# A minibinder on a thiamine pyrophosphate enzyme domain

The starting design was a 71-residue minibinder that laid two helices across a largely helical face of its target, a thiamine pyrophosphate enzyme N-terminal TPP-binding domain-containing protein from Pseudomonadota.

Target sequence: MTSSAGRNFKPPSPLSAALLIDALRRASISHVVVVPDTVQKSFLAAIGLAPDLTQIMACTEDEAVGINAGLYATGHRPLLSIQNNGIFACINTLRGIALDGAVPTVMLVGLYGYKPTTAPEDSPLRMVNMLEPTLMTWGIPIRCLWSNDDLVGLPQAYEEALNRRGPSALVIPIPTVA

Starting design: MLSREEQAELRAEAIIAMFEELRDRIKEGPDEDSKEYKRLKYIFFEIFGILAPKMDPEVAEELKEIVKEVL

Backbone model:
Amino acid sequence: MTSSAGRNFKPPSPLSAALLIDALRRASISHVVVVPDTVQKSFLAAIGLAPDLTQIMACTEDEAVGINAGLYATGHRPLLSIQNNGIFACINTLRGIALDGAVPTVMLVGLYGYKPTTAPEDSPLRMVNMLEPTLMTWGIPIRCLWSNDDLVGLPQAYEEALNRRGPSALVIPIPTVA
Amino acid sequence: MLSREEQAELRAEAIIAMFEELRDRIKEGPDEDSKEYKRLKYIFFEIFGILAPKMDPEVAEELKEIVKEVL
């Protein structure tokens, strides 16, 4: 996530929910396992209207990681949609399932609390500035979707996670738009 | 849109079906010494440990019956 941390910080632009759904379709994703996240609100609403996507609501991020793993192990192509605080809440489950279990685990992670006036690493909030270091400590690849142009990265990250049999995080820095 | 109760029912049905499919893949799978057999059993029991305590008692009991077939 350091690609935007230049001397002249460029603010992110909001991702289109429709284009994000198109990216899911390009990755042949059929299920989205969700712990609701306000950053992704318009995207989650759009999933609810998409008949080709099955949305499964989980109560906790640990549960979501488990459901995602089961969907993968039974031949489906799932995606997790969670919040940055959810990563902290489920980090040991990611270790046990995504890492030790070698389960492809692709996560859209909303960056709740981020004010896009500086790079995330310069945020005063630990829920923002500790996300990337936490994931890197566990060797979990992370990239940020700064604009619609970055959405090509989603199917790419999905195939890389499948080939590597491991987790990958895609950060949504500011709220999605309809 | 689905009610909260309808969403919970769909989730429970999906979870049971998932465990039934995992059980079948483990029982019909390759040799017990293979890496894939061991990985599937690892995933099965990890998922069970996370999900079963969070399910309604009836669902949790159904999952426990499936677990017995994998032990």

Every statement about binding here came from a computed assessment of a predicted structure, with nothing measured.

On the binder's first helix, Arg11 formed a salt bridge with target Glu63, while Met18, Glu21, Leu22 and Arg25 covered target Gly70, Ala73 and Thr74. The second helix ran from Glu36 and Arg39, beside target Arg165, through a hydrophobic stripe of Ile43, Ile47, Ile50 and Leu51, to Lys54 beside target Glu63. Each round mutated the best design so far, called the reference, and was judged against it.

## The second helix

Round 1 combined p.Arg39Met with p.Glu46Ser, and predicted binding was greatly reduced. Binder Arg39 had hydrogen-bonded to target Tyr72 and the backbone of Gly101 and Ala102. Methionine cannot donate such bonds and merely rested against target Arg165. Ser46 still touched target Ile97, but the salt bridge from binder Glu36 to Arg165 disappeared. The lost hydrogen bonds were a plausible cause, although neither mutation was tested alone.

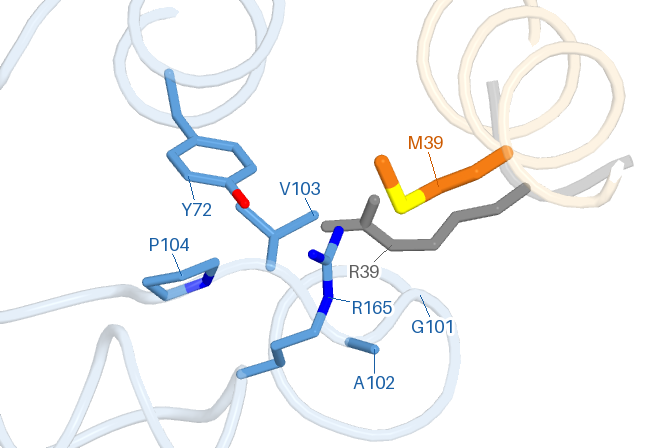
The p.Arg39Met site near target Tyr72, Gly101, Ala102 and Arg165, with the old side chain gray, the new one orange and target residues blue. The close-ups each come from a single predicted structure, whose polar contacts are dashed; a bond that most other predictions lack is treated as absent in the text.

In round 2, the design carrying p.Glu36Asp and p.Glu46Thr was predicted to bind worse. Aspartate, one methylene shorter, no longer reached target Arg165, while threonine kept the contact with target Ile97. Binder Ile47 also left target Ala69. Either the broken salt bridge or threonine's poor fit in a helix could have contributed.

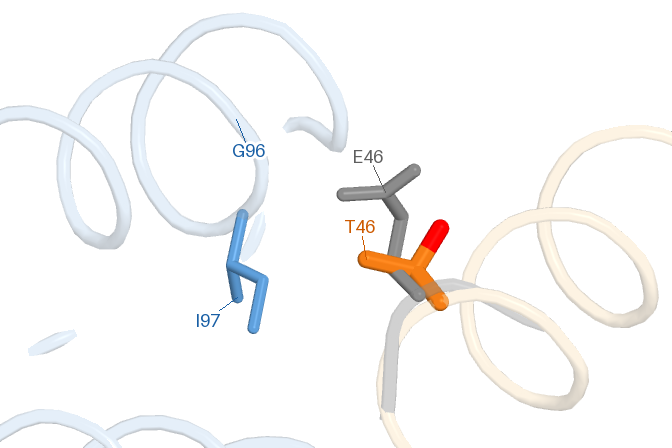
The p.Glu46Thr mutation beside target Gly96 and Ile97.

Round 3 paired p.Ile50Leu with p.Lys54Asn and was predicted to diminish binding. Leucine stayed against target Asp62 and Thr93 but gave up Ile97. Binder Lys54 had lain along target Thr60 and Glu63, and the short, neutral asparagine found no lasting partner. Removing a positive charge from this acidic patch may have been costly.

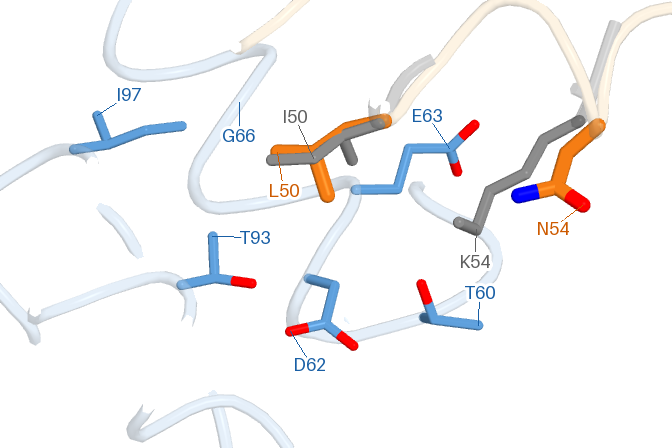
The p.Ile50Leu and p.Lys54Asn mutations among target Thr60, Asp62, Glu63, Thr93 and Ile97.

## Backbone contacts at target Thr74 and Gly101

With p.Arg25Lys in round 4, predicted binding was essentially unchanged, so the starting design remained the reference. Arginine had hydrogen-bonded to the backbone of target Thr74. Lysine lost that bond but lay against both Ala73 and Thr74, suggesting that the bond was dispensable.

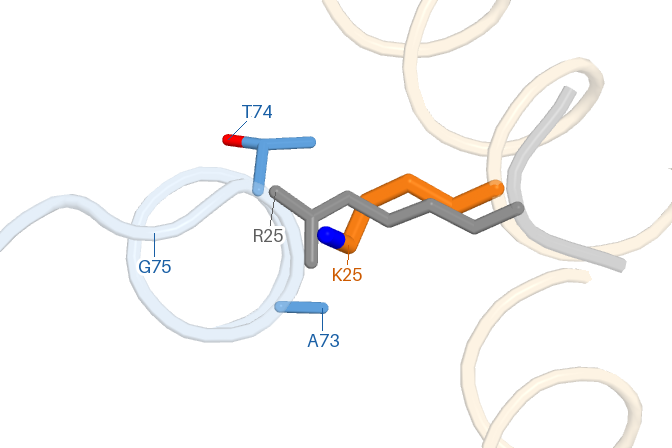
The p.Arg25Lys mutation next to target Ala73, Thr74 and Gly75.

Round 5 introduced p.Arg11Lys and p.Arg39His, which together were predicted to boost binding and were carried forward. Lys11 preserved the salt bridge to target Glu63 and added packing against Ile56 and Ile67, a good use of a flexible hydrocarbon chain with a charged tip. Binder Gln7 gained contact with target Met57, and binder Ile43 with target Ala73.

Of arginine's network, His39 retained only the hydrogen bond to the backbone of target Gly101, but being mostly neutral it probably eased repulsion from target Arg165. The credit could not be divided between the mutations. Binder Glu36 again lost its salt bridge, so that bridge was evidently not essential, which cast some suspicion on the Glu46 replacements in rounds 1 and 2.

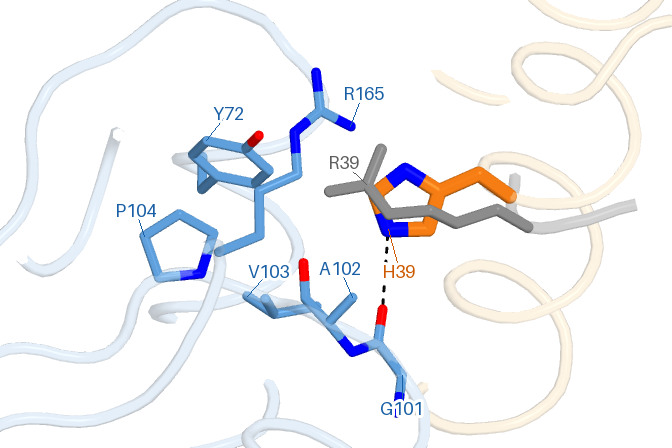
The p.Arg39His mutation with target Tyr72, Gly101, Ala102 and Arg165.

## The target strand and nearby Glu63

Predicted binding improved with p.Leu10His in round 6, and the mutation joined the reference. Leucine had only grazed target Gln55, whereas histidine hydrogen-bonded to its backbone. A strand can present backbone groups that a hydrocarbon side chain cannot satisfy, and pairing with one likely explained the gain.

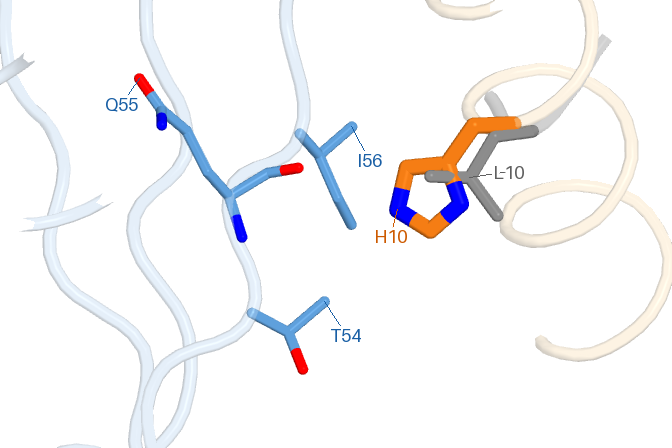
The p.Leu10His mutation alongside target Thr54, Gln55 and Ile56.

Round 7 made p.Met55Gln in the loop after the binder's second helix, and this design was predicted to bind better, becoming the reference. Methionine had made little contact with target Glu63. The glutamine amide hydrogen-bonded to it, apparently a better match for an acidic neighbor, and binder Leu51 also settled against target Gly66.

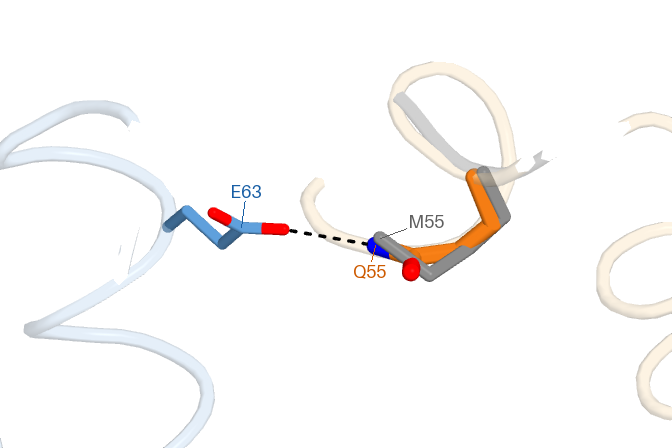
The binder's p.Met55Gln mutation facing target Glu63.

## Along the target helix from Asp62 to Thr74

In round 8, p.Glu21Trp was predicted to diminish binding sharply. Glutamate had rested on target Thr74, but tryptophan only brushed Ala73. Binder Arg25 lost its hold on Thr74, and even the distant His10 lost its bond to target Gln55. Such widespread losses suggested that the bulky indole had shifted the binder's seating.

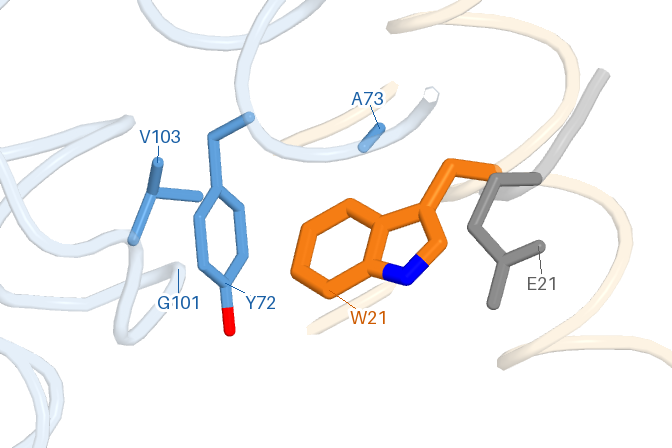
The p.Glu21Trp mutation, with the old binder superimposed on the new pose, near target Tyr72, Ala73, Gly101 and Val103.

Round 9, p.Ile50Val, left predicted binding about level and was not kept. In this reference, isoleucine touched target Asp62 and Ile97; the smaller valine touched Asp62 and Thr93. Binder Tyr42 and Glu46 picked up target Asp100 and Gly96, respectively, while Ile43 left target Ala69. These exchanges seemed to balance.

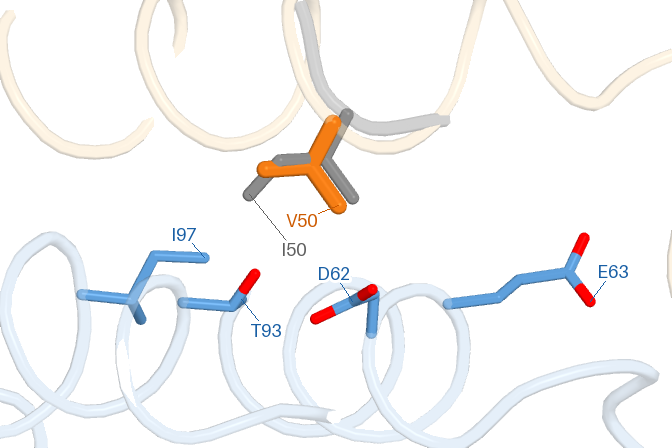
The p.Ile50Val mutation among target Asp62, Glu63, Thr93 and Ile97.

After p.Lys11Met in round 10, the design was predicted to bind far worse. Methionine kept the packing against target Ile56 and Ile67 but could not form the Glu63 salt bridge. Binder Gln7, His10 and Ile15 also lost their respective contacts with target Met57, Gln55 and Ile67. Since arginine and lysine had both made the bridge, a positive charge here probably anchored this end of the helix.

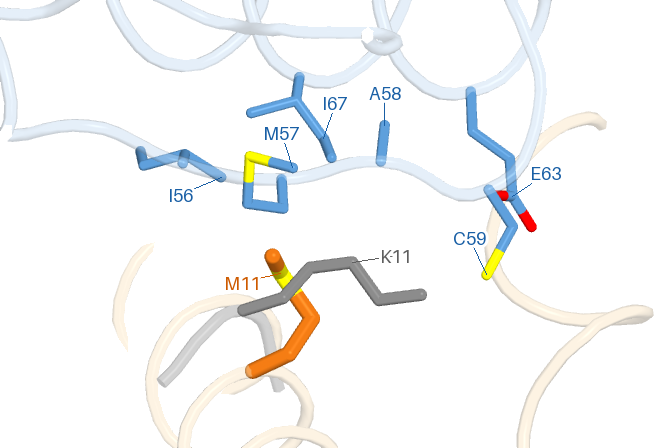
The p.Lys11Met mutation with target Ile56, Met57, Glu63 and Ile67.

## The binder's connecting loop and first helix

Round 11 tried p.Gly29Ile, with no appreciable change in predicted binding. Neither residue made a sustained contact with the target from this loop, so the added hydrophobic group had no evident partner. Glycine stayed.

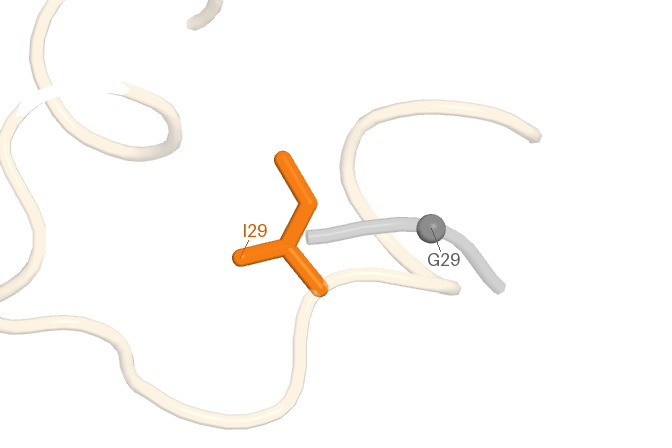
The p.Gly29Ile mutation, with no target residue near enough to be drawn.

Predicted binding held about steady with p.Glu21Asp in round 12, and the reference was retained. Aspartate lay against target Thr74 as glutamate had. The position thus seemed to accept a shorter acid much more readily than a large aromatic ring.

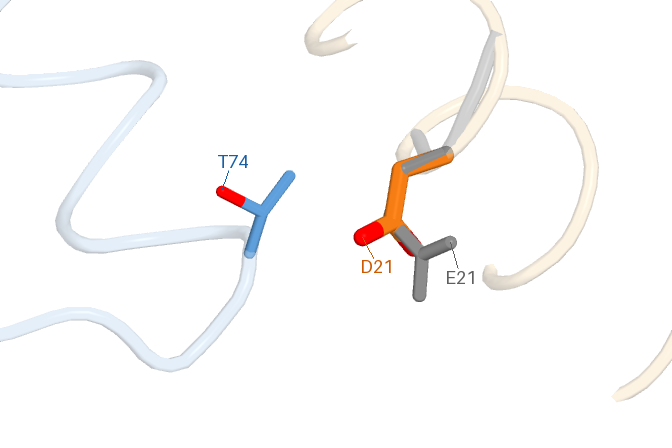
The p.Glu21Asp mutation beside target Thr74.

Round 13 combined p.Ala14Phe with p.Glu21Asp, and predicted binding was reduced. Alanine had scarcely reached target Ile56, while phenylalanine contacted His31, Ile56 and Leu71. Asp21 still touched target Thr74 and had been neutral alone, which pointed to phenylalanine as the cause. Binder Lys11 lost its packing against Ile56, so the ring may have gained its contacts by crowding a more valuable neighbor.

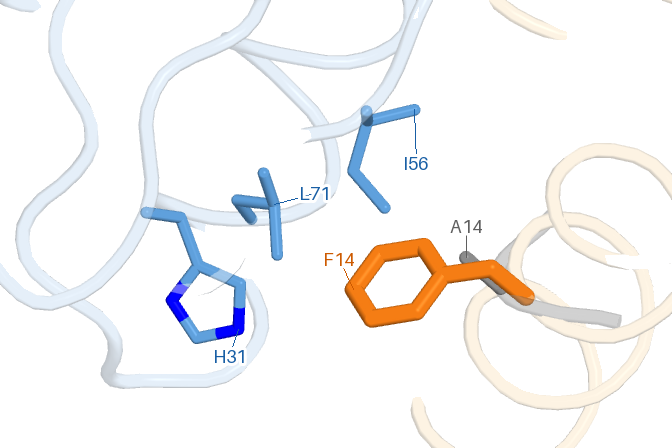
The p.Ala14Phe mutation with target His31, Ile56 and Leu71.

## Beside target Thr74 and Asp62

Round 14 repeated p.Arg25Lys on the current reference, and predicted binding was again about the same. Lysine touched target Thr74 without arginine's backbone hydrogen bond, supporting the idea that this bond contributed little. Arginine remained.

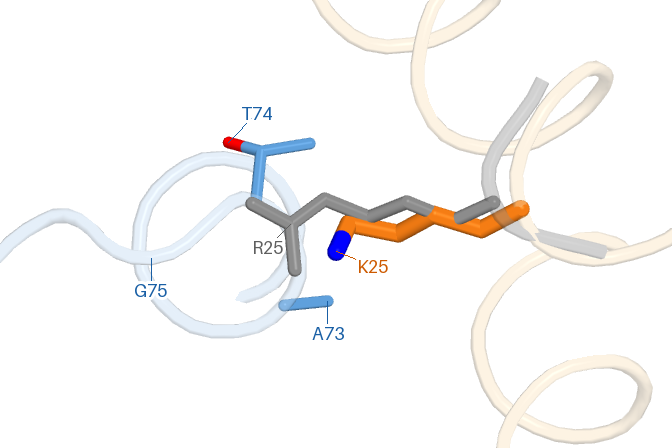
The p.Arg25Lys mutation near target Ala73, Thr74 and Gly75.

In round 15, p.Ile50Leu alone made little difference to predicted binding and was not adopted. Leucine kept target Asp62 and lost Ile97. That tolerance implicated p.Lys54Asn in the decline of round 3, although the surrounding sequence had changed since then.

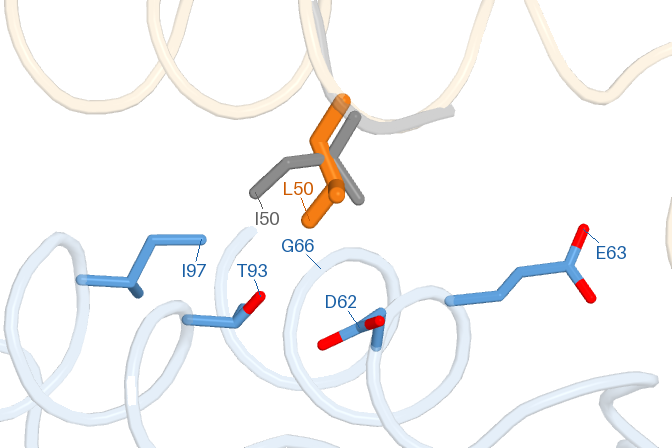
The p.Ile50Leu mutation among target Asp62, Glu63, Gly66, Thr93 and Ile97.

## The interface as a whole

The best design was the reference established in round 7. It carried p.Leu10His, p.Arg11Lys, p.Arg39His and p.Met55Gln, had a confidently modelled interface, and was predicted to bind far better than the start.

Final design: MLSREEQAEHKAEAIIAMFEELRDRIKEGPDEDSKEYKHLKYIFFEIFGILAPKQDPEVAEELKEIVKEVL

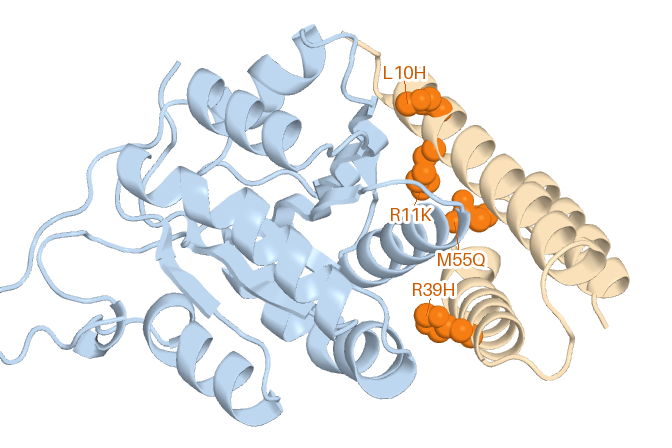
The whole final complex, with the target pale blue, the binder pale orange and side chains that differ from the start as orange spheres.

The predictions favored a hydrophobic center bordered by well-placed polar groups. Binder Ile15, Met18, Leu22, Ile43, Ile47, Ile50 and Leu51 covered the target helix from Asp62 to Thr74 and reached Ile97 and Val103. Of these, only position 50 was varied, and valine or leucine served about as well as isoleucine.

Around target Glu63, the models preferred a positive charge at binder position 11, a hydrogen-bonding amide at 55 and probably lysine at 54. Target backbone at Gln55, Gly101 and Gly96 was met by the polar rings of binder His10, His39 and Tyr42, with the clearest evidence for His10. Beside target Thr74, either acid sufficed at binder position 21, as did arginine or lysine at 25.

The predictions argued against removing the charge at binder position 11 or placing large aromatics at 14 or 21. More tentatively, because those mutations came in pairs, they disfavored a nonpolar residue at 39 and shorter, uncharged replacements for Glu46 or Lys54.